The target is a condensation domain-containing protein from Pseudomonas.

Target sequence: MNARQLLELFDRHAVALEVDGDKLRCKAPRGFLTGEMLQALKLHKLELIARLNGADPAAIPRRSDGQADVPLSFSQRQLWFLDQLEPGSAFYNVPTAVTLKGPLDVTVLESALNGLVARHEILRTTFRSIDGEPRQVVHAAMPLMLSVTDLRSAADAERETIIRAAVEHDAKSPFDLAHGPLFRASLLRLADDEYLWLYCVHHIIA

Starting binder sequence: MSLEEIDLNYLNGQVEVDENDDIIVYLIKEEEDLYYIARYLYDPKTDKLKLLDPNPPRFKTKEEAYEYARKNYGDFGKFFDQ

Co-folded model of the target and the binder:
Amino acid sequence: MNARQLLELFDRHAVALEVDGDKLRCKAPRGFLTGEMLQALKLHKLELIARLNGADPAAIPRRSDGQADVPLSFSQRQLWFLDQLEPGSAFYNVPTAVTLKGPLDVTVLESALNGLVARHEILRTTFRSIDGEPRQVVHAAMPLMLSVTDLRSAADAERETIIRAAVEHDAKSPFDLAHGPLFRASLLRLADDEYLWLYCVHHIIA
Amino acid sequence: MSLEEIDLNYLNGQVEVDENDDIIVYLIKEEEDLYYIARYLYDPKTDKLKLLDPNPPRFKTKEEAYEYARKNYGDFGKFFDQ
């Protein structure tokens, strides 16, 4: 069963499919959903989301040339619209601070983070207006540079002030949805074997 | 319980394909005058449902169970309304 056949069948029986970000949801009459229908929902999830969001399924971007545009999910469209209304807002930033204790190889951590970026297209995605419509643009590469601020020689009171300022700056620095990156990370070195790892992501890719 | 296909007693039609492309089935159940939301993972290899949460929270009303599901599993809109 293909996506078109599934949608026609659901519409005929007044079964609504709803999109919530990267999820599909439906409420069907008791006994309506079969194993074949469940498999079709899984297999065709992205095409079904695209059709429900009003996109031409044949226009779903291919990733063959390292850049592709993809329609926004309903939730992404809402966040994109809010960003357009109030540019430079940090309200949708998702900041995190984690203490790392023990020996840390910064080069290995940076390499691991870039490995995540290489594996996860959403971490290489920006959001641009194309013909008046917001689109996800997946980039072939978006290298992350992991900075380290060394605070081992700072006096305790000065160090606390610097940490508080760095945490606030990381949390409140706006992202540029059109140009990215929409994910950042940095380290504060507190001792030879102790770091504060700061990272922030925009909610539109979280 | 073993299911060959999704059976009427286990599916009120509230189904999700999640962000990992897993098929999650949500059922409201009543036990000893309390209500809870049972979550199942659909296994395509066996065509069976596997219970995900063996001890879910129980509530005095369906509305409380639906509100818990909305808060913790996402807003289903009116999908749980009876």

All structures and binding effects here are computed rather than measured, and could be mistaken.

True or false: with leucine 11 to phenylalanine and aspartate 81 to asparagine, the binder is predicted to bind less well than the starting design. False; it is expected to bind about as well. In the binder's loops, Phe11 packs against target Leu33, where leucine only grazed the surface, while Asn81 loses a backbone hydrogen bond to target Lys27. Gain and loss may cancel, and the starting design remains the current lead.

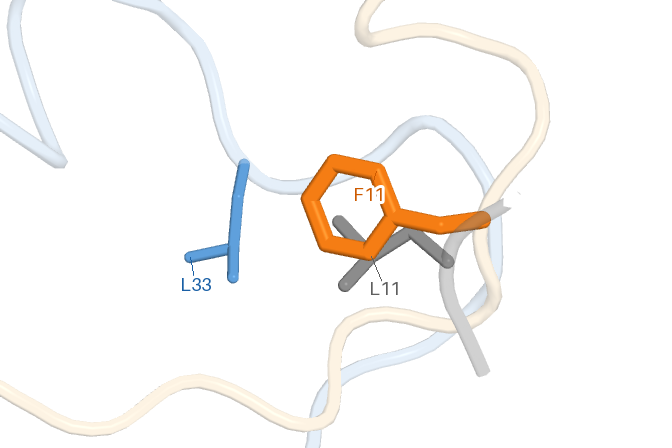
Leucine 11 to phenylalanine near target Leu33, with the old side chain gray, the new one orange and target residues blue. Here and below, any dashes link polar atoms that lie close in one sampled model; the discussion ignores those that don't recur across predictions.

Do isoleucine 6 to leucine and glutamate 16 to arginine improve, impair or maintain predicted binding? They likely impair it. The mutant has no reliable pose. In the current lead, Ile6 makes no lasting contact, but Glu16, on the binder's first strand, forms a salt bridge with target Arg25. Placing one positive charge against another is the likelier problem.

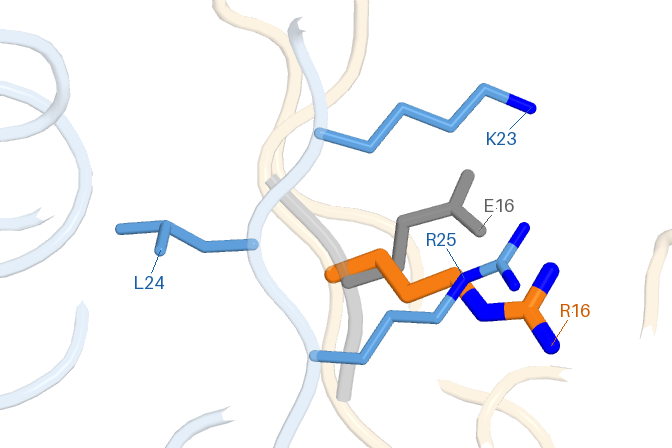
Glutamate 16 to arginine, overlaid on the earlier pose, with target Lys23, Leu24 and Arg25.

If the current lead acquires isoleucine 23 to glutamine and tyrosine 42 to phenylalanine, which way does predicted binding move? Sharply downward, most likely. From the binder's second and third strands, both original residues pack against Leu38 on a target helix, and Ile23 also meets target Lys42. The mutant cannot be placed confidently. Polar glutamine may suit this greasy patch poorly, though the lost tyrosine hydroxyl could also matter.

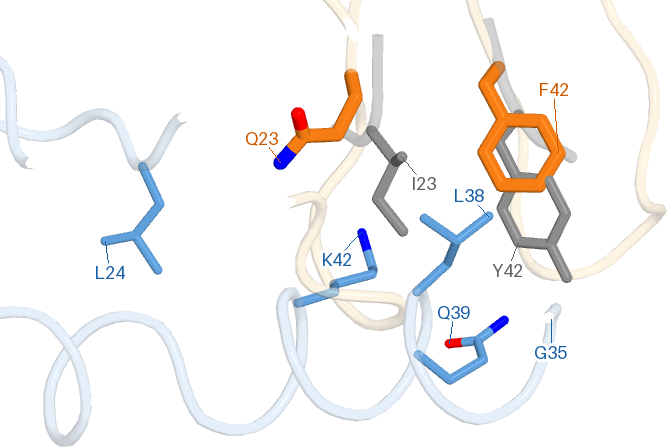
Isoleucine 23 to glutamine and tyrosine 42 to phenylalanine, overlaid near target Leu38 and Lys42.

A mutant with aspartate 18 to glutamate and isoleucine 23 to valine is predicted to bind about as well as the current lead: true or false? False; it is expected to bind worse. Binder Asp18 hydrogen-bonds through its backbone to target Lys45, and valine offers target Leu38 less surface than isoleucine does. With no trustworthy pose, neither conservative substitution can be singled out.

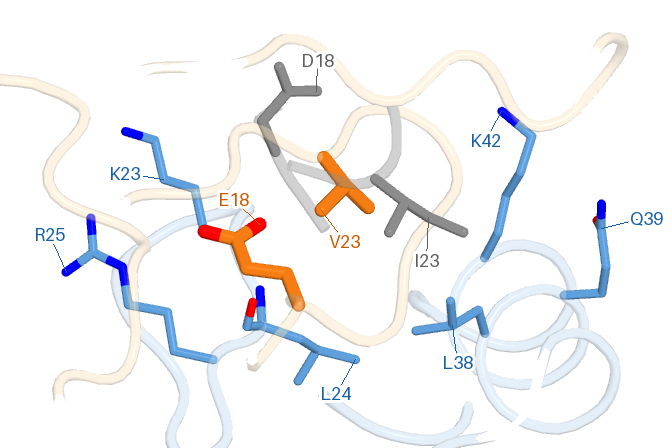
Aspartate 18 to glutamate and isoleucine 23 to valine, overlaid near target Lys23, Leu38 and Lys42.

True or false: leucine 41 to valine and proline 44 to phenylalanine lower predicted binding. False; they raise it, and this mutant becomes the current lead. Binder position 41 makes no steady contact either way. Loop residue Pro44 only brushed target Gln39, whereas Phe44 lies against target Leu38, Gln39 and Lys42. The broad ring covering that helix is the probable source of the gain.

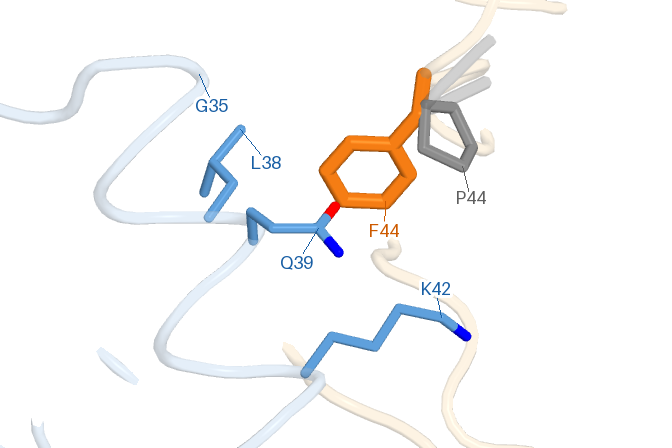
Proline 44 to phenylalanine, with target Gly35, Leu38, Gln39 and Lys42.

Do glutamine 14 to isoleucine and valine 17 to tryptophan strengthen, weaken or preserve modelled binding? They likely weaken it. On the first strand, Ile14 gains packing against target Lys27, while Trp17 keeps valine's backbone pairing with target Leu24 and also reaches target Cys26. However, the pose shifts, and hydrogen bonds to target Gly31 and Lys42 disappear. Tryptophan may be too bulky for this site.

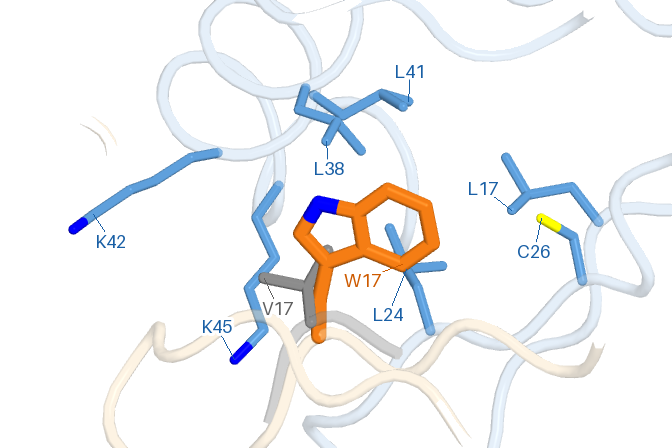
Valine 17 to tryptophan, with target Leu24, Cys26, Leu41 and Lys45.

Suppose the current lead takes on tyrosine 26 to asparagine and tyrosine 42 to histidine: where does predicted binding go? Far downward. Binder Tyr26 hardly touched target Arg25, and His42 still rests on target Leu38, so the direct contacts explain little. Elsewhere, the backbones of binder Tyr73 and Gly74 lose their hydrogen bonds to target Arg25, suggesting that the tyrosines help hold the binder in shape.

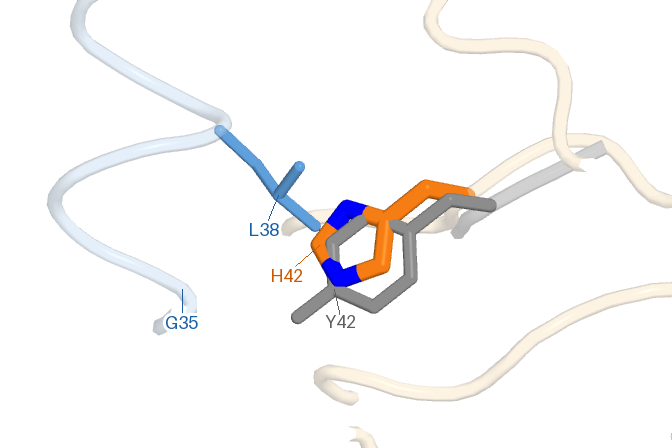
Tyrosine 42 to histidine, with target Gly35 and Leu38.

Leucine 11 to glycine, asparagine 12 to glutamine and asparagine 20 to tyrosine together leave predicted binding about equal: true or false? False; this mutant is expected to bind better and becomes the current lead. Among these loop residues, Gly11 gives up contacts with target Gly31 and Leu33, but Gln12 hydrogen-bonds to that glycine's backbone. Tyr20, replacing a residue with no lasting contact, packs against target Arg128 and His139 and hydrogen-bonds to the histidine. Reaching this new patch plausibly helps, although no substitution is tested alone.

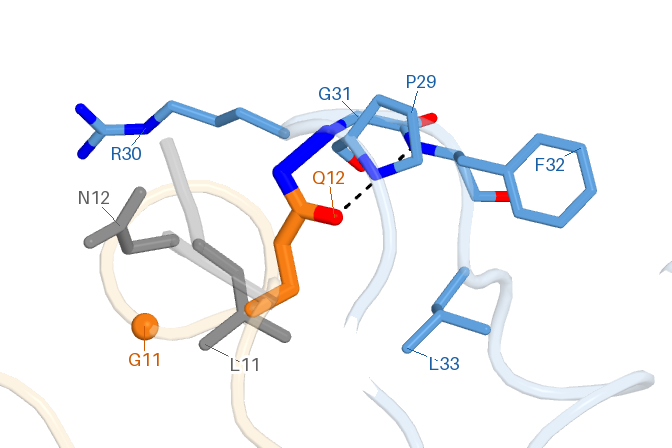
Asparagine 12 to glutamine and leucine 11 to glycine, with target Arg30, Gly31 and Leu33.

True or false: with asparagine 72 to glutamine and phenylalanine 79 to leucine, the binder is expected to fall behind the current lead. True, it is predicted to bind less well. Gln72, in the binder's first helix, gains a contact with target Met145. In the second helix, however, Phe79 packed against target Arg25 and Lys27, and leucine only skims the lysine. A flat ring probably suits these long, positive side chains better.

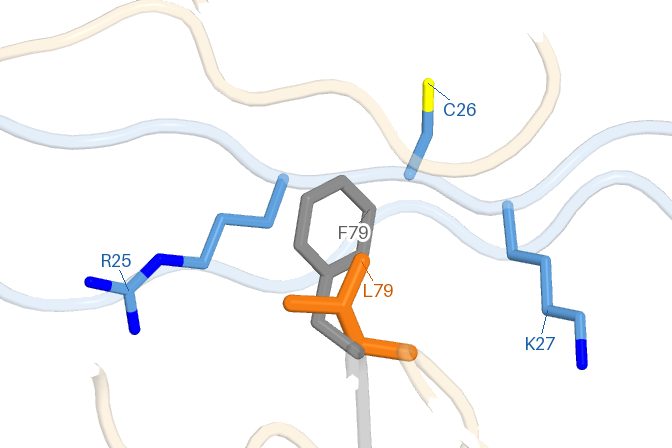
Phenylalanine 79 to leucine, with target Arg25, Cys26 and Lys27.

Is predicted binding improved, impaired or maintained by glutamate 19 to aspartate, aspartate 21 to glutamine and leucine 52 to glutamine? It is likely impaired, and severely. In the current lead, Glu19 and Asp21 form salt bridges with target Lys23 and Lys45 respectively, and Leu52 packs against target His179. Shortening one acid, neutralizing another and making the leucine polar could each contribute, but no dependable pose emerges to show how.

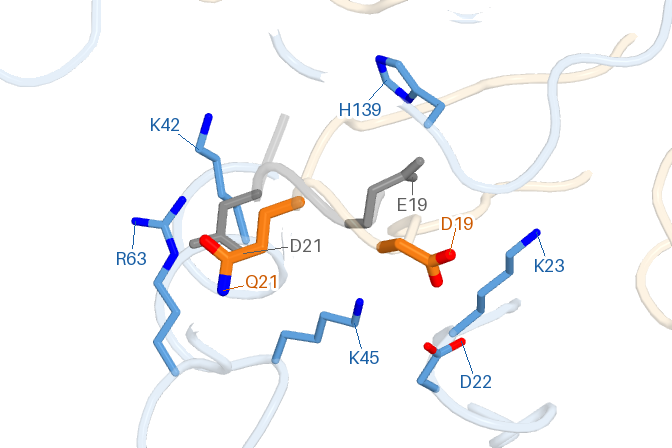
Glutamate 19 to aspartate and aspartate 21 to glutamine, with target Lys23, Lys42, Lys45 and Arg63.

If glutamate 16 to arginine is combined with phenylalanine 79 to leucine, which way does modelled binding move? Steeply downward, most likely. Both original binder residues engage target Arg25, one by charge and the other by packing. As with the earlier Arg16 mutant, no confident placement is found, which fits repulsion from that arginine, here perhaps compounded by losing the ring.

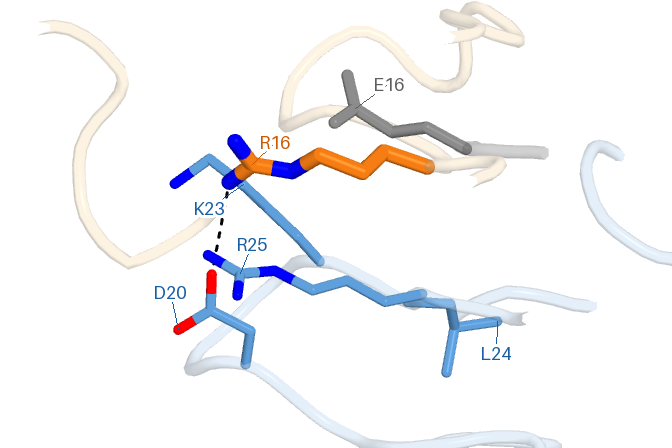
Glutamate 16 to arginine, with target Asp20, Lys23, Leu24 and Arg25.

A mutant with tyrosine 68 to arginine and asparagine 72 to glycine roughly matches the current lead in predicted binding: true or false? False; it is expected to bind better, and takes over as the current lead. Neither original residue, in the binder's first helix, made steady contact. Now Arg68 forms a salt bridge with target Glu110, and Gly72 sits lightly by target Pro143, perhaps allowing a closer approach. The pose also shifts, bringing binder Leu3 onto target Thr34 and Leu38, so the new charge pair may be only part of the reason.

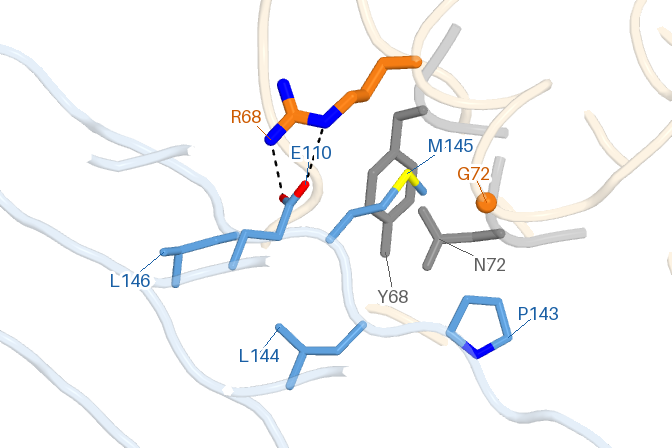
Tyrosine 68 to arginine and asparagine 72 to glycine, with target Glu110, Pro143 and Met145.

True or false: leucine 8 to proline and asparagine 9 to lysine reduce predicted binding. True, the mutant is expected to bind less well. Both original loop residues form backbone hydrogen bonds with target Ala28. Pro8 packs against target Arg30 instead, and Lys9 has no lasting partner. Proline lacks a backbone amide hydrogen and restricts the chain, which may disrupt the pairing.

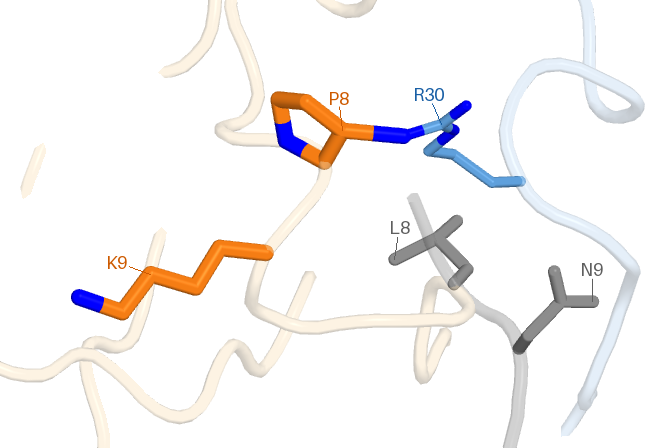
Leucine 8 to proline and asparagine 9 to lysine, with target Arg30.

Do asparagine 9 to lysine and aspartate 21 to glycine raise, lower or maintain predicted binding? They likely lower it greatly. Binder residues 8 and 9 again lose their pairing with target Ala28, this time without a proline. Gly21 keeps its backbone hydrogen bond to target Lys42 but forfeits aspartate's salt bridges with target Lys45 and Arg63. Removing the acid from this positive cluster probably deepens the loss.

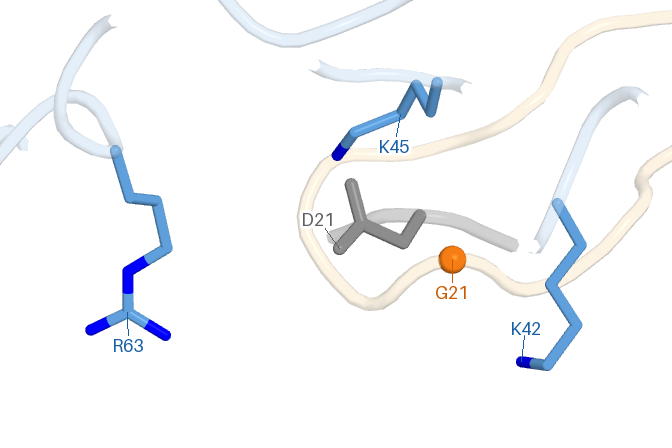
Aspartate 21 to glycine, with target Lys42, Lys45 and Arg63.

Suppose the current lead acquires leucine 8 to proline and glutamate 19 to proline: where does expected binding head? Downward, most likely. Binder Glu19 touches the target only lightly in the current lead, and Pro19 adds packing against target Asp22 and Lys23. Yet with Pro8, the backbone bonds to target Ala28 vanish once more, which seems to outweigh that gain.

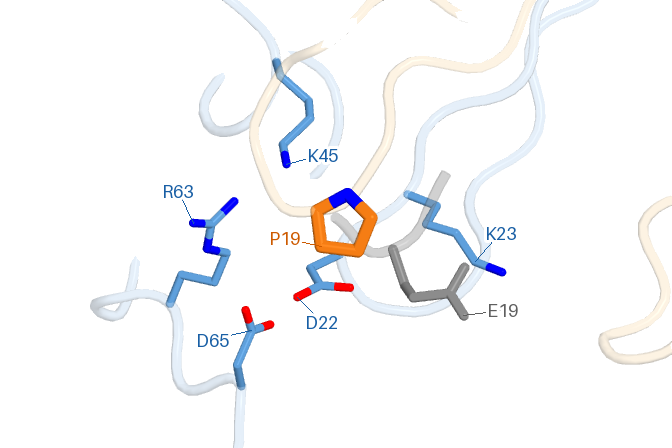
Glutamate 19 to proline, with target Asp22, Lys23 and Lys45.

Isoleucine 23 to phenylalanine and lysine 78 to histidine leave modelled binding about the same: true or false? False; the mutant is predicted to bind far worse. Binder position 78 stays marginal to the interface. Phe23 extends beyond target Leu38 to Leu41 and Lys42, but binder Val17 loses its packing on target Leu41, and binder Asp21 its hydrogen bond to target Lys42. The ring may crowd out its neighbors.

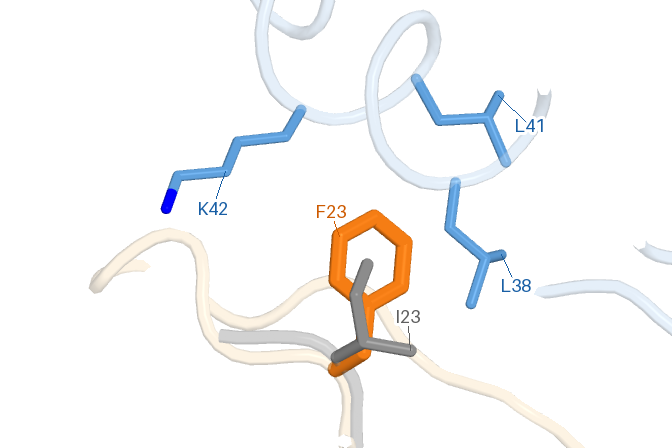
Isoleucine 23 to phenylalanine, with target Leu38, Leu41 and Lys42.

The best design overall is the mutant that introduces Arg68 and Gly72, and it also carries Gly11, Gln12, Tyr20, Val41 and Phe44. Its interface is modelled with confidence, and it is predicted to bind far better than the starting design.

Final binder sequence: MSLEEIDLNYGQGQVEVDEYDDIIVYLIKEEEDLYYIARYVYDFKTDKLKLLDPNPPRFKTKEEAYERARKGYGDFGKFFDQ

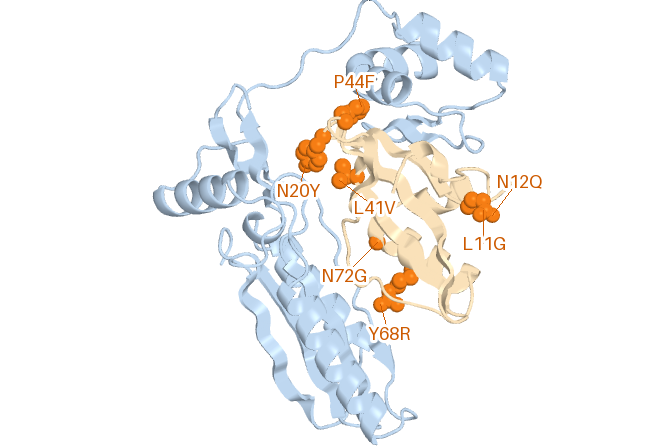
The final complex, with the target pale blue, the binder pale orange and side chains that differ from the start as orange spheres.

The predictions favor a binder whose Val15 and Val17 pair backbone to backbone with target Cys26 and Leu24, while Leu8 and Asn9 bond to target Ala28. They favor acids at binder positions 16 and 21, facing target Arg25 and the Lys45 and Arg63 cluster, and arginine at 68 opposite target Glu110. Around target Leu38, they prefer isoleucine at binder position 23, flanked by Tyr42 and Phe44. Aromatic rings also suit binder position 20, by target His139, and 79, against target Arg25 and Lys27.

Although the substitutions always come in groups, the predictions argue against positive charge at binder position 16, proline at 8, lysine at 9, a bulky ring at 17 and removing the acid at 21. Position 23 appears particular about both size and polarity, since mutants with smaller, larger and polar replacements all fare worse.